Editing a minibinder against surface protein PspC from Neobacillus vireti

Target sequence: MLENAWVQDKNVWYYLDKSGKMLENGWVQYKNAWYYLGKSGKMLENSWVQYKNKWYYLKNDGTMAVNTTVQGYKVGADGAWIK

Starting binder: QSADAKLLIAVLEDDSDDPISDDVLKKILKIIFPGDKKKQRREFKYLRSNPAHLRKIILRVYIRRYYERLAKAAGLGGKGAKIVIAAAKKAAAQ

Here is the predicted structure of the unmutated complex.
Amino acid sequence: MLENAWVQDKNVWYYLDKSGKMLENGWVQYKNAWYYLGKSGKMLENSWVQYKNKWYYLKNDGTMAVNTTVQGYKVGADGAWIK
Amino acid sequence: QSADAKLLIAVLEDDSDDPISDDVLKKILKIIFPGDKKKQRREFKYLRSNPAHLRKIILRVYIRRYYERLAKAAGLGGKGAKIVIAAAKKAAAQ
Repeated sequence: MLENAWVQDKNVWYYLDKSGKMLENGWVQYKNAWYYLGKSGKMLENSWVQYKNKWYYLKNDGTMAVNTTVQGYKVGADGAWIK
Repeated sequence: QSADAKLLIAVLEDDSDDPISDDVLKKILKIIFPGDKKKQRREFKYLRSNPAHLRKIILRVYIRRYYERLAKAAGLGGKGAKIVIAAAKKAAAQ
């Protein structure tokens, strides 16, 4: 059984939780960085996602951008876009 | 052997949404966990507990890890799994 593990298939990353279930539409923290698994369990990268009425950016390595500017949009320490 | 490689490679290269039958799942588990019927049954239940599209993803991960084990047993360093998969593809083509 695959549990608490990142897996790669056809250049797409997925996360299996402690129950061996693939995480979908949710966040996982790994090595002090946040990642988002979207619909069908695919790790988001180079993309904005709206979660609970806030916007977040996932970088090319899948990590949530924090305390920076992405495409002219500022994100704070929690990764949320600062309007 | 060659039939085993044909089956494993077909799953690795399958981009379709077509479900994998229970019979095919059991055959693959017998190939990648040889002689361990307890593990074969446990992993069958696990694969079946997932949606069909996720079963394919998990199964391809298992197949790649099987080729990693074969490469390690053969004493191949680095990414020997790619070498073993390439050989299996040649065997599957014949």

All structures and binding outcomes here come from prediction, and none has been measured.

The first variant, I58L, is about level with the starting design by the score. The binder's Ile58, in helix 4, only grazes the target's Leu2, whereas leucine rests against Leu16 on a target strand. Meanwhile the binder's Arg60 stops packing against Asp9, so the gain and loss may cancel. The starting design remains the running best.

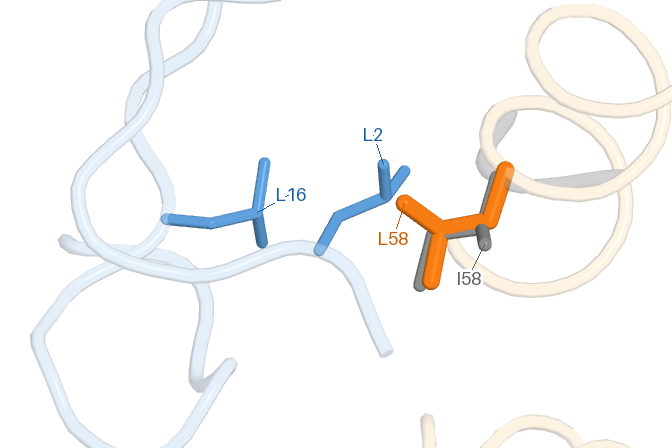
I58L beside the target's Leu2 and Leu16, with the old side chain gray, the new one orange and target residues blue. Throughout, dashed lines are the polar contacts of just the one model drawn; the discussion ignores those that don't recur across predictions.

E13K+E43W+L54V is far inferior by the score, and no reliable complex is predicted. The binder's Glu13, in helix 1, hardly reaches the target's Lys10. Its Glu43, in helix 3, hydrogen-bonds to the backbone of Met1, and its Leu54, in helix 4, lies against Met22. Replacing the carboxylate at 43 with a bulky ring could break that bond, but the three effects cannot be separated.

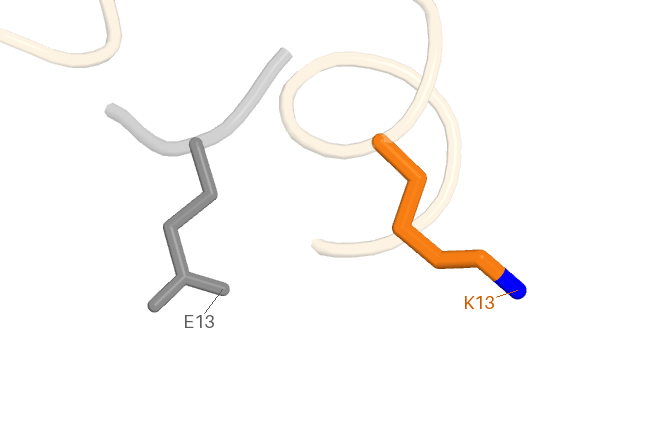
E13K, overlaid on the earlier design's pose, with no target residue near enough to draw.

D14E+I57Y+R60Y also comes out far inferior, with no dependable placement on the target. In the running best, the backbone of loop residue Asp14 bonds to the target's Lys10. On helix 4, Ile57 sits against the target's Asp9, Tyr14 and Met22, while Arg60 forms a salt bridge with Asp9. Two tyrosines may crowd this patch, and neither supplies the positive charge.

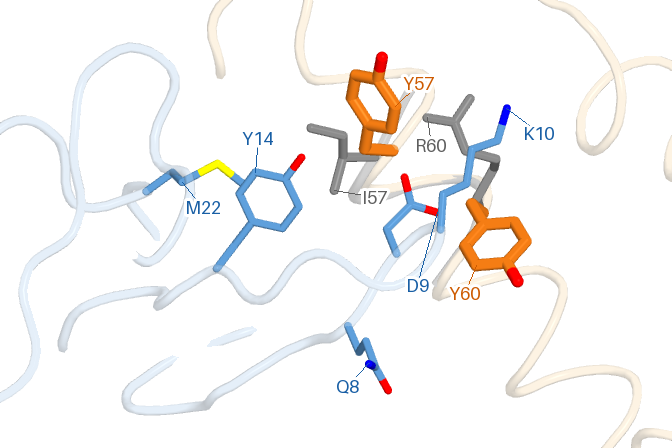
I57Y and R60Y, overlaid on the earlier design's pose, with the target's Gln8, Asp9, Lys10, Tyr14 and Met22.

Y46F+Y62F is inferior by the score and leaves the binding mode uncertain. The binder's Tyr46, in helix 3, packs against the target's Met1 and Gly20 and hydrogen-bonds to the backbones of Leu2 and Gly20. Tyr62, in helix 4, packs against Leu2 and bonds to the Met1 backbone. Phenylalanine keeps the ring but lacks the hydroxyl, which suggests that hydrogen bonding matters at one or both positions.

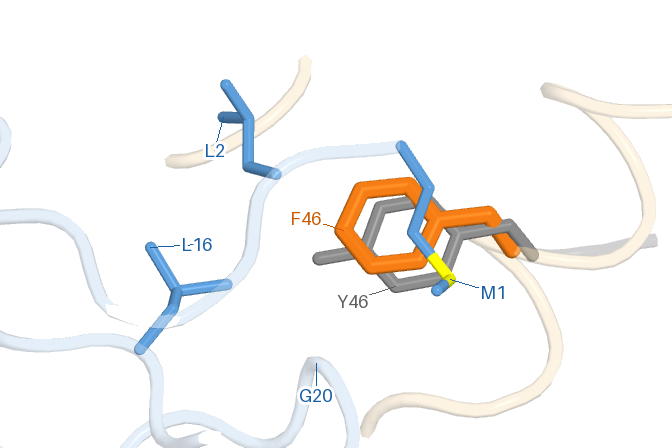
Y46F with the target's Met1, Leu2, Leu16 and Gly20.

With I57M+Y62V the binder is far inferior, and the prediction settles on no trustworthy pose. Methionine is longer and more flexible than the isoleucine that meets the target's Asp9, Tyr14 and Met22. Valine has neither the reach nor the hydroxyl that Tyr62 brings to Met1 and Leu2. Either edit could be responsible.

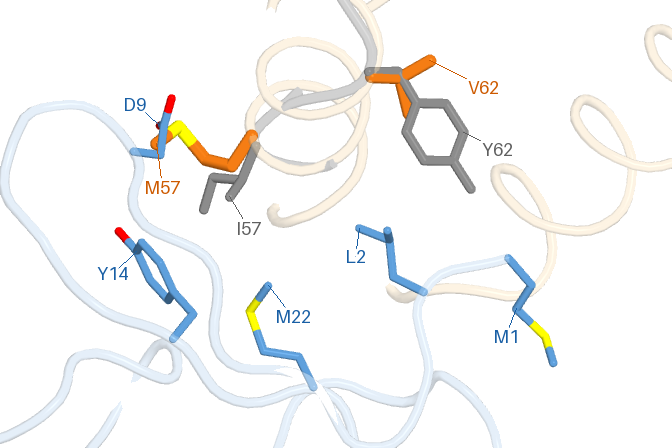
I57M and Y62V, overlaid on the earlier design's pose, with the target's Met1, Leu2, Asp9, Tyr14 and Met22.

Y46W+N50Q+L54A is superior by the score and becomes the running best. Tryptophan at 46 packs against the target's Met1 and Leu2, keeping the hydrogen bond to the Gly20 backbone while giving up the one to Leu2. In the binder's loop, Asn50 scarcely touches Gly20, but glutamine, one carbon longer, bonds to the backbones of both Gly20 and Met22. Ala54 still contacts Met22 despite its size.

Elsewhere, the binder's His53 gains hydrogen bonds to the target's Glu24 and the Ser40 backbone, while its Val61 loses contact with Leu2. Exposed loop backbone offers polar groups that an amide or indole can satisfy, which plausibly explains the gain, though the credit belongs to the three edits together.

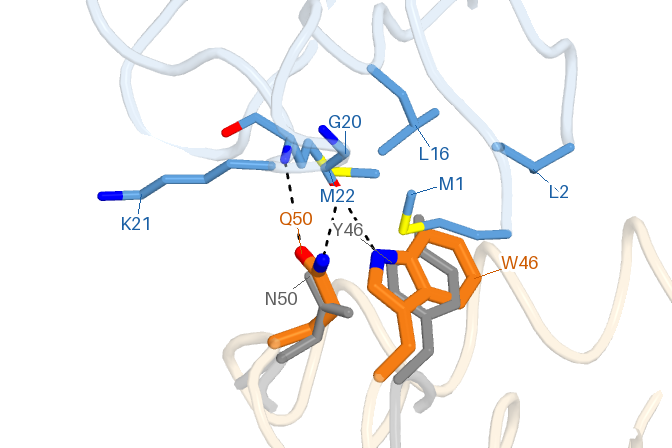
Y46W and N50Q with the target's Met1, Leu2, Leu16, Gly20, Lys21 and Met22.

E43I+I57A is far inferior to this running best and yields no credible complex. An isoleucine side chain cannot make Glu43's hydrogen bond to the target's Met1. Alanine at 57 probably leaves a gap against Asp9, Tyr14 and Met22.

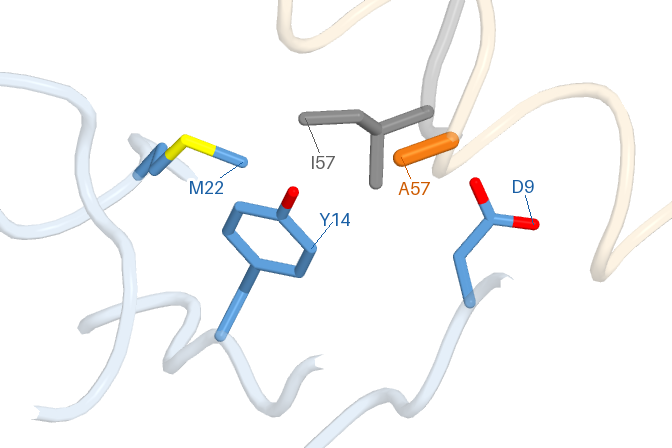
I57A with the target's Asp9, Tyr14 and Met22.

For L12V+D14W+Q50K the score is far inferior, and the binder is not placed with confidence. Its Leu12, in helix 1, is marginal to the target's Lys10, and Asp14 has bonded to that lysine through its backbone. Gln50 is a likelier source of the loss. Its amide can both donate and accept hydrogen bonds with the backbone of Gly20 and Met22, whereas lysine can only donate.

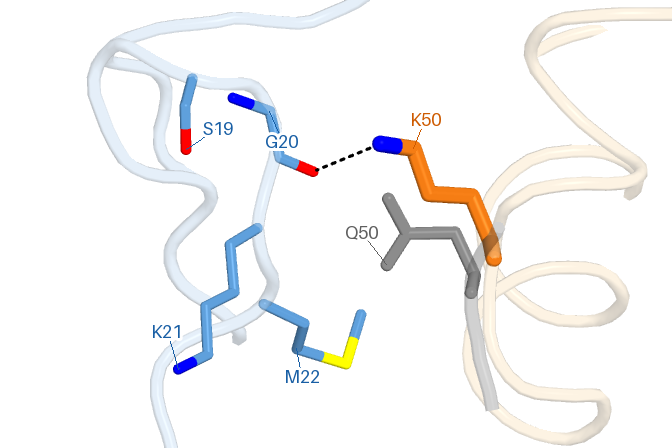
Q50K with the target's Ser19, Gly20, Lys21 and Met22.

The single edit E43D is superior by the score and is carried forward. Aspartate keeps the hydrogen bond to the target's Met1 backbone, and the binder's Ile58 now packs against Leu16. The shorter side chain may hold the same bond with less flexibility, or let the helices sit a little closer.

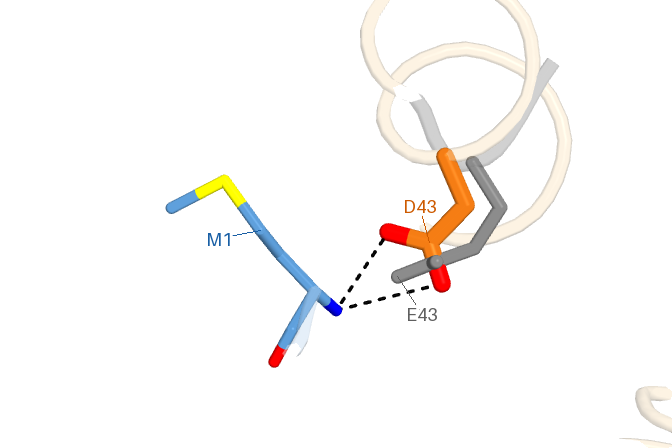
E43D with the target's Met1.

D43T+V61A proves far inferior. Threonine makes no lasting contact with the target, so the bond from position 43 to Met1 goes. Ala61, in helix 4, still touches the target's Val7, but with less hydrophobic surface than valine. The binder's Trp46 loses Leu2, and Tyr62 moves its hydrogen bond from the Met1 backbone to that of Leu2. New contacts, from Tyr62 packing on Met1 and from the Leu12 backbone to the target's Lys10, evidently do not compensate.

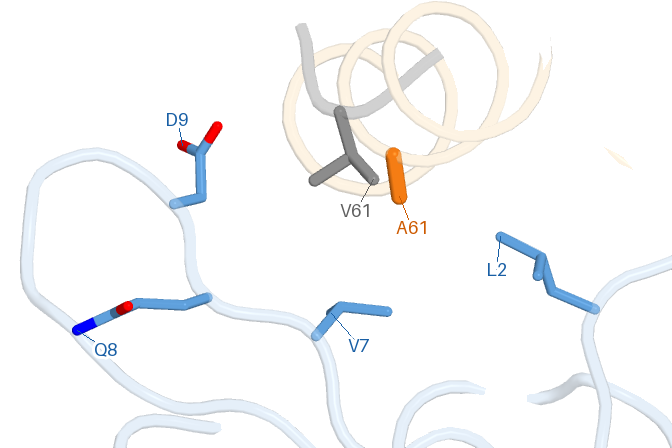
V61A with the target's Leu2, Val7, Gln8 and Asp9.

R60K, on its own, is far inferior by the score. Lysine keeps the salt bridge with the target's Asp9 and, like arginine, sits near the positive Lys10. What disappears is arginine's packing against both residues, and extra contacts between the binder's Asp15 and Lys10 do not make up for it. Charge alone seems insufficient here, with the broad, flat guanidinium group probably contributing through its shape.

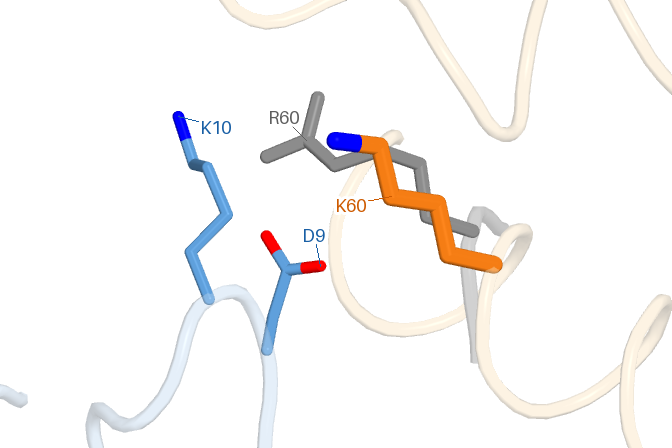
R60K with the target's Asp9 and Lys10.

D14W leaves the score essentially unchanged, and the running best stands. By this stage the binder's Asp14 only brushes the target's Lys10, and tryptophan does no more. This loop position appears tolerant, which points to Q50K or L12V as the trouble in the earlier variant containing D14W.

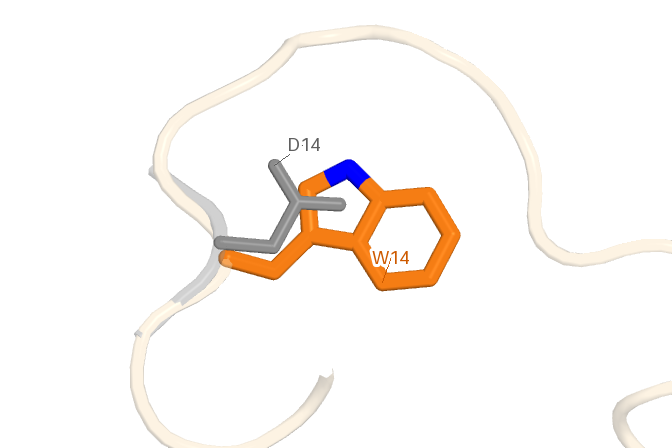
D14W, with no target residue near enough to draw.

W46E is inferior by the score. The tryptophan covers the target's Met1, Leu2 and Gly20 and bonds to the Gly20 backbone, while glutamate retains only the Met1 contact. The binder's Tyr62 also loses its bond to Met1, although Asp43 gains packing on Met1 and Gln50 on Lys21. This site seems to need a large ring with a hydrogen-bond donor, and glutamate offers neither.

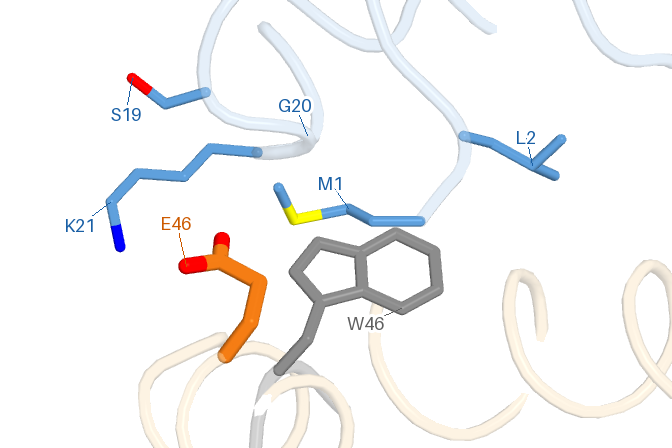
W46E with the target's Met1, Leu2, Ser19, Gly20 and Lys21.

D43E+I57K+I58P is far inferior, with no convincing pose. The first edit undoes the favorable shortening beside the target's Met1. Lysine puts a charge where Ile57 meets Tyr14 and Met22, albeit close to Asp9. Proline replaces the side chain resting on Leu16 and is likely to distort helix 4.

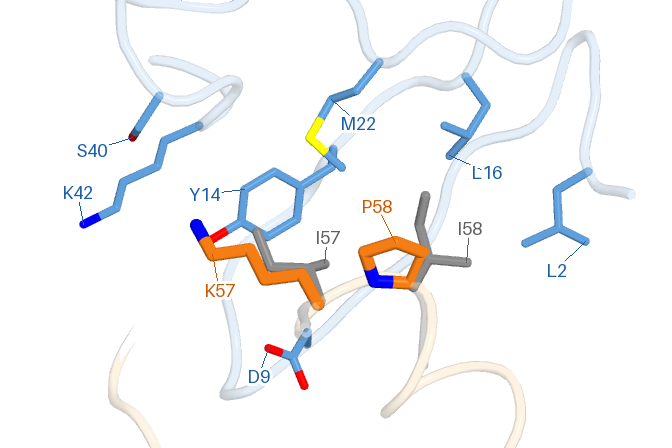
I57K and I58P, overlaid on the earlier design's pose, with the target's Leu2, Asp9, Tyr14, Leu16, Met22, Ser40 and Lys42.

By the score, I57V+R60V is far inferior, and no reliable arrangement emerges. Valine at 57 offers one carbon less to the target's Tyr14 and Met22. At 60 it removes both the charge and the reach used against Asp9 and Lys10. Since even lysine is costly there, losing arginine may be explanation enough.

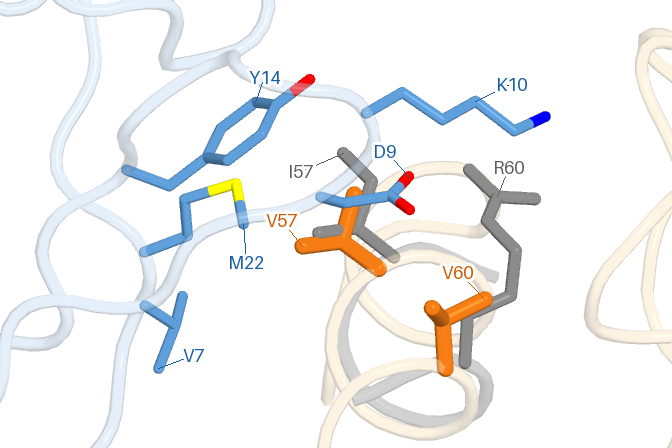
I57V and R60V with the target's Val7, Asp9, Lys10, Tyr14 and Met22.

I57L+R64H is inferior to the running best. Leucine touches the same target residues as isoleucine, namely Asp9, Tyr14 and Met22, but the binder's neighboring Ile58 loses Leu16. Further along helix 4, Arg64 is at the fringe of Asp9, and histidine makes no persistent contact. Altered branching at 57 or the loss of positive charge near Asp9 could account for the drop.

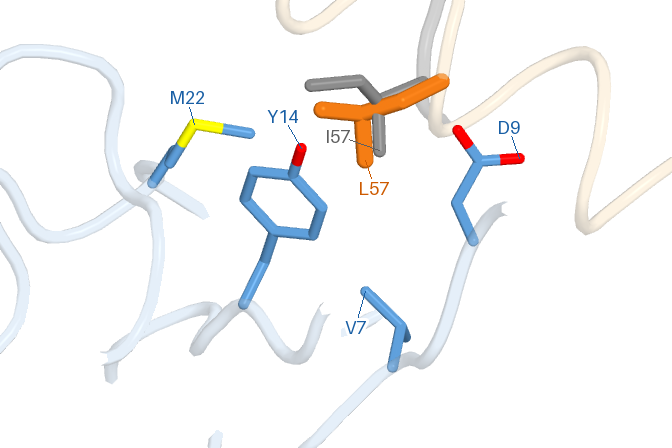
I57L with the target's Val7, Asp9, Tyr14 and Met22.

P51N+I58L is superior by the score and takes over as the running best. The binder's loop residue Pro51 barely reaches the target's Glu24, whereas asparagine hydrogen-bonds to it, and His53 gives up its own bond to that glutamate. Leu58 keeps the Leu16 contact and adds Met22. I58L alone made little difference in the starting design, so the gain may come from Asn51, from leucine fitting better after the intervening edits, or from both.

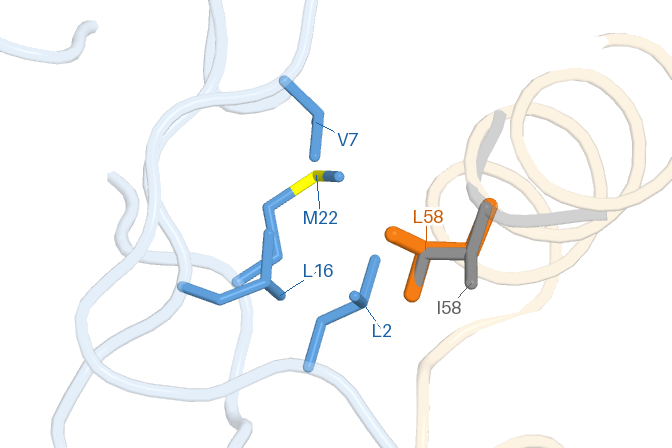
I58L with the target's Leu2, Val7, Leu16 and Met22.

W46Y+A54E+L58I is far inferior by the score. Tyr46 recovers the bond to the target's Leu2 backbone but no longer packs on that residue. Ile58 trades Met22 for Leu2 while keeping Leu16. Glu54 still touches Met22 but brings a negative charge near the target's Glu24. The binder's Gln50 and Asn51 lose their hydrogen bonds to Gly20, Met22 and Glu24, while Val61 regains Leu2 and the Asp14 backbone regains Lys10. Repulsion and added bulk at 54 may push the loop away, though the two reversions could contribute.

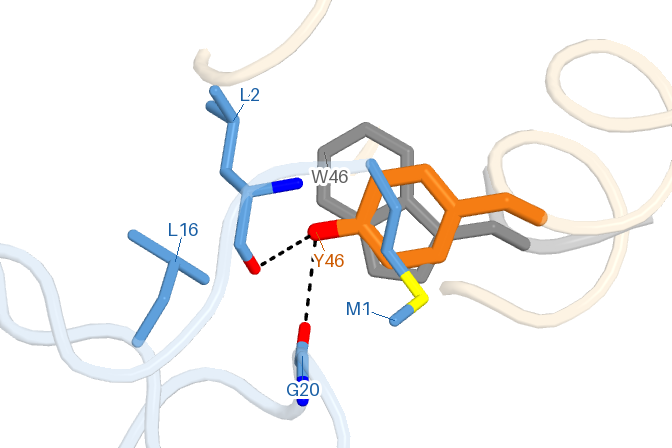
W46Y with the target's Met1, Leu2, Leu16 and Gly20.

The best design overall carries E43D+Y46W+N50Q+P51N+L54A+I58L. It is far superior to the start by the score, and its interface is predicted with confidence.

Final binder: QSADAKLLIAVLEDDSDDPISDDVLKKILKIIFPGDKKKQRRDFKWLRSQNAHARKILLRVYIRRYYERLAKAAGLGGKGAKIVIAAAKKAAAQ

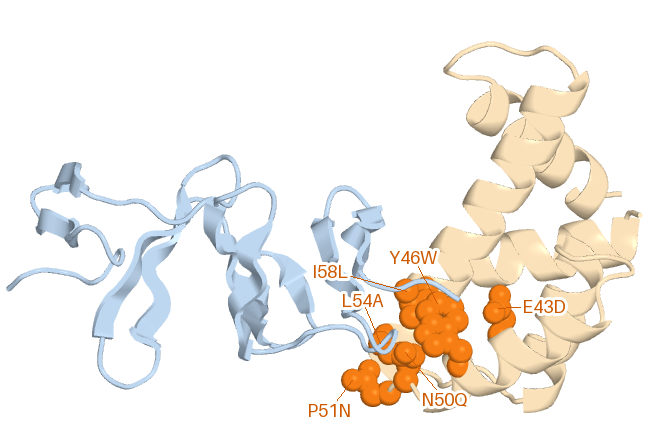
The final complex, with the target pale blue, the binder pale orange and side chains that differ from the start as orange spheres.

The predictions favor a binder that combines hydrogen bonds to this target's loops with close hydrophobic packing on its strands. Around the target's Met1, Leu2 and Gly20, they favor a short carboxylate at binder position 43 and large rings able to donate a hydrogen bond, Trp46 and Tyr62. Amides suit the binder's loop, with Gln50 reaching the Gly20 and Met22 backbone and Asn51 reaching Glu24, while His53 meets Ser40.

Along helix 4, the favored set is a small Ala54 on the target's Met22, Ile57 on Asp9, Tyr14 and Met22, Leu58 on Leu16 and Met22, and Val61 on Val7. Arg60 provides both charge and packing at Asp9, and the binder's Asp15 pairs with Lys10. Position 14 appears to have room for change.

The clearest things to avoid are lysine at 60 and glutamate at 46, each unfavorable on its own. Combined edits also argue against replacing Ile57 or Tyr62, dropping the carboxylate at 43, putting lysine at 50 or proline in helix 4, and placing an acid at 54 near the target's Glu24, although none of these is tested in isolation.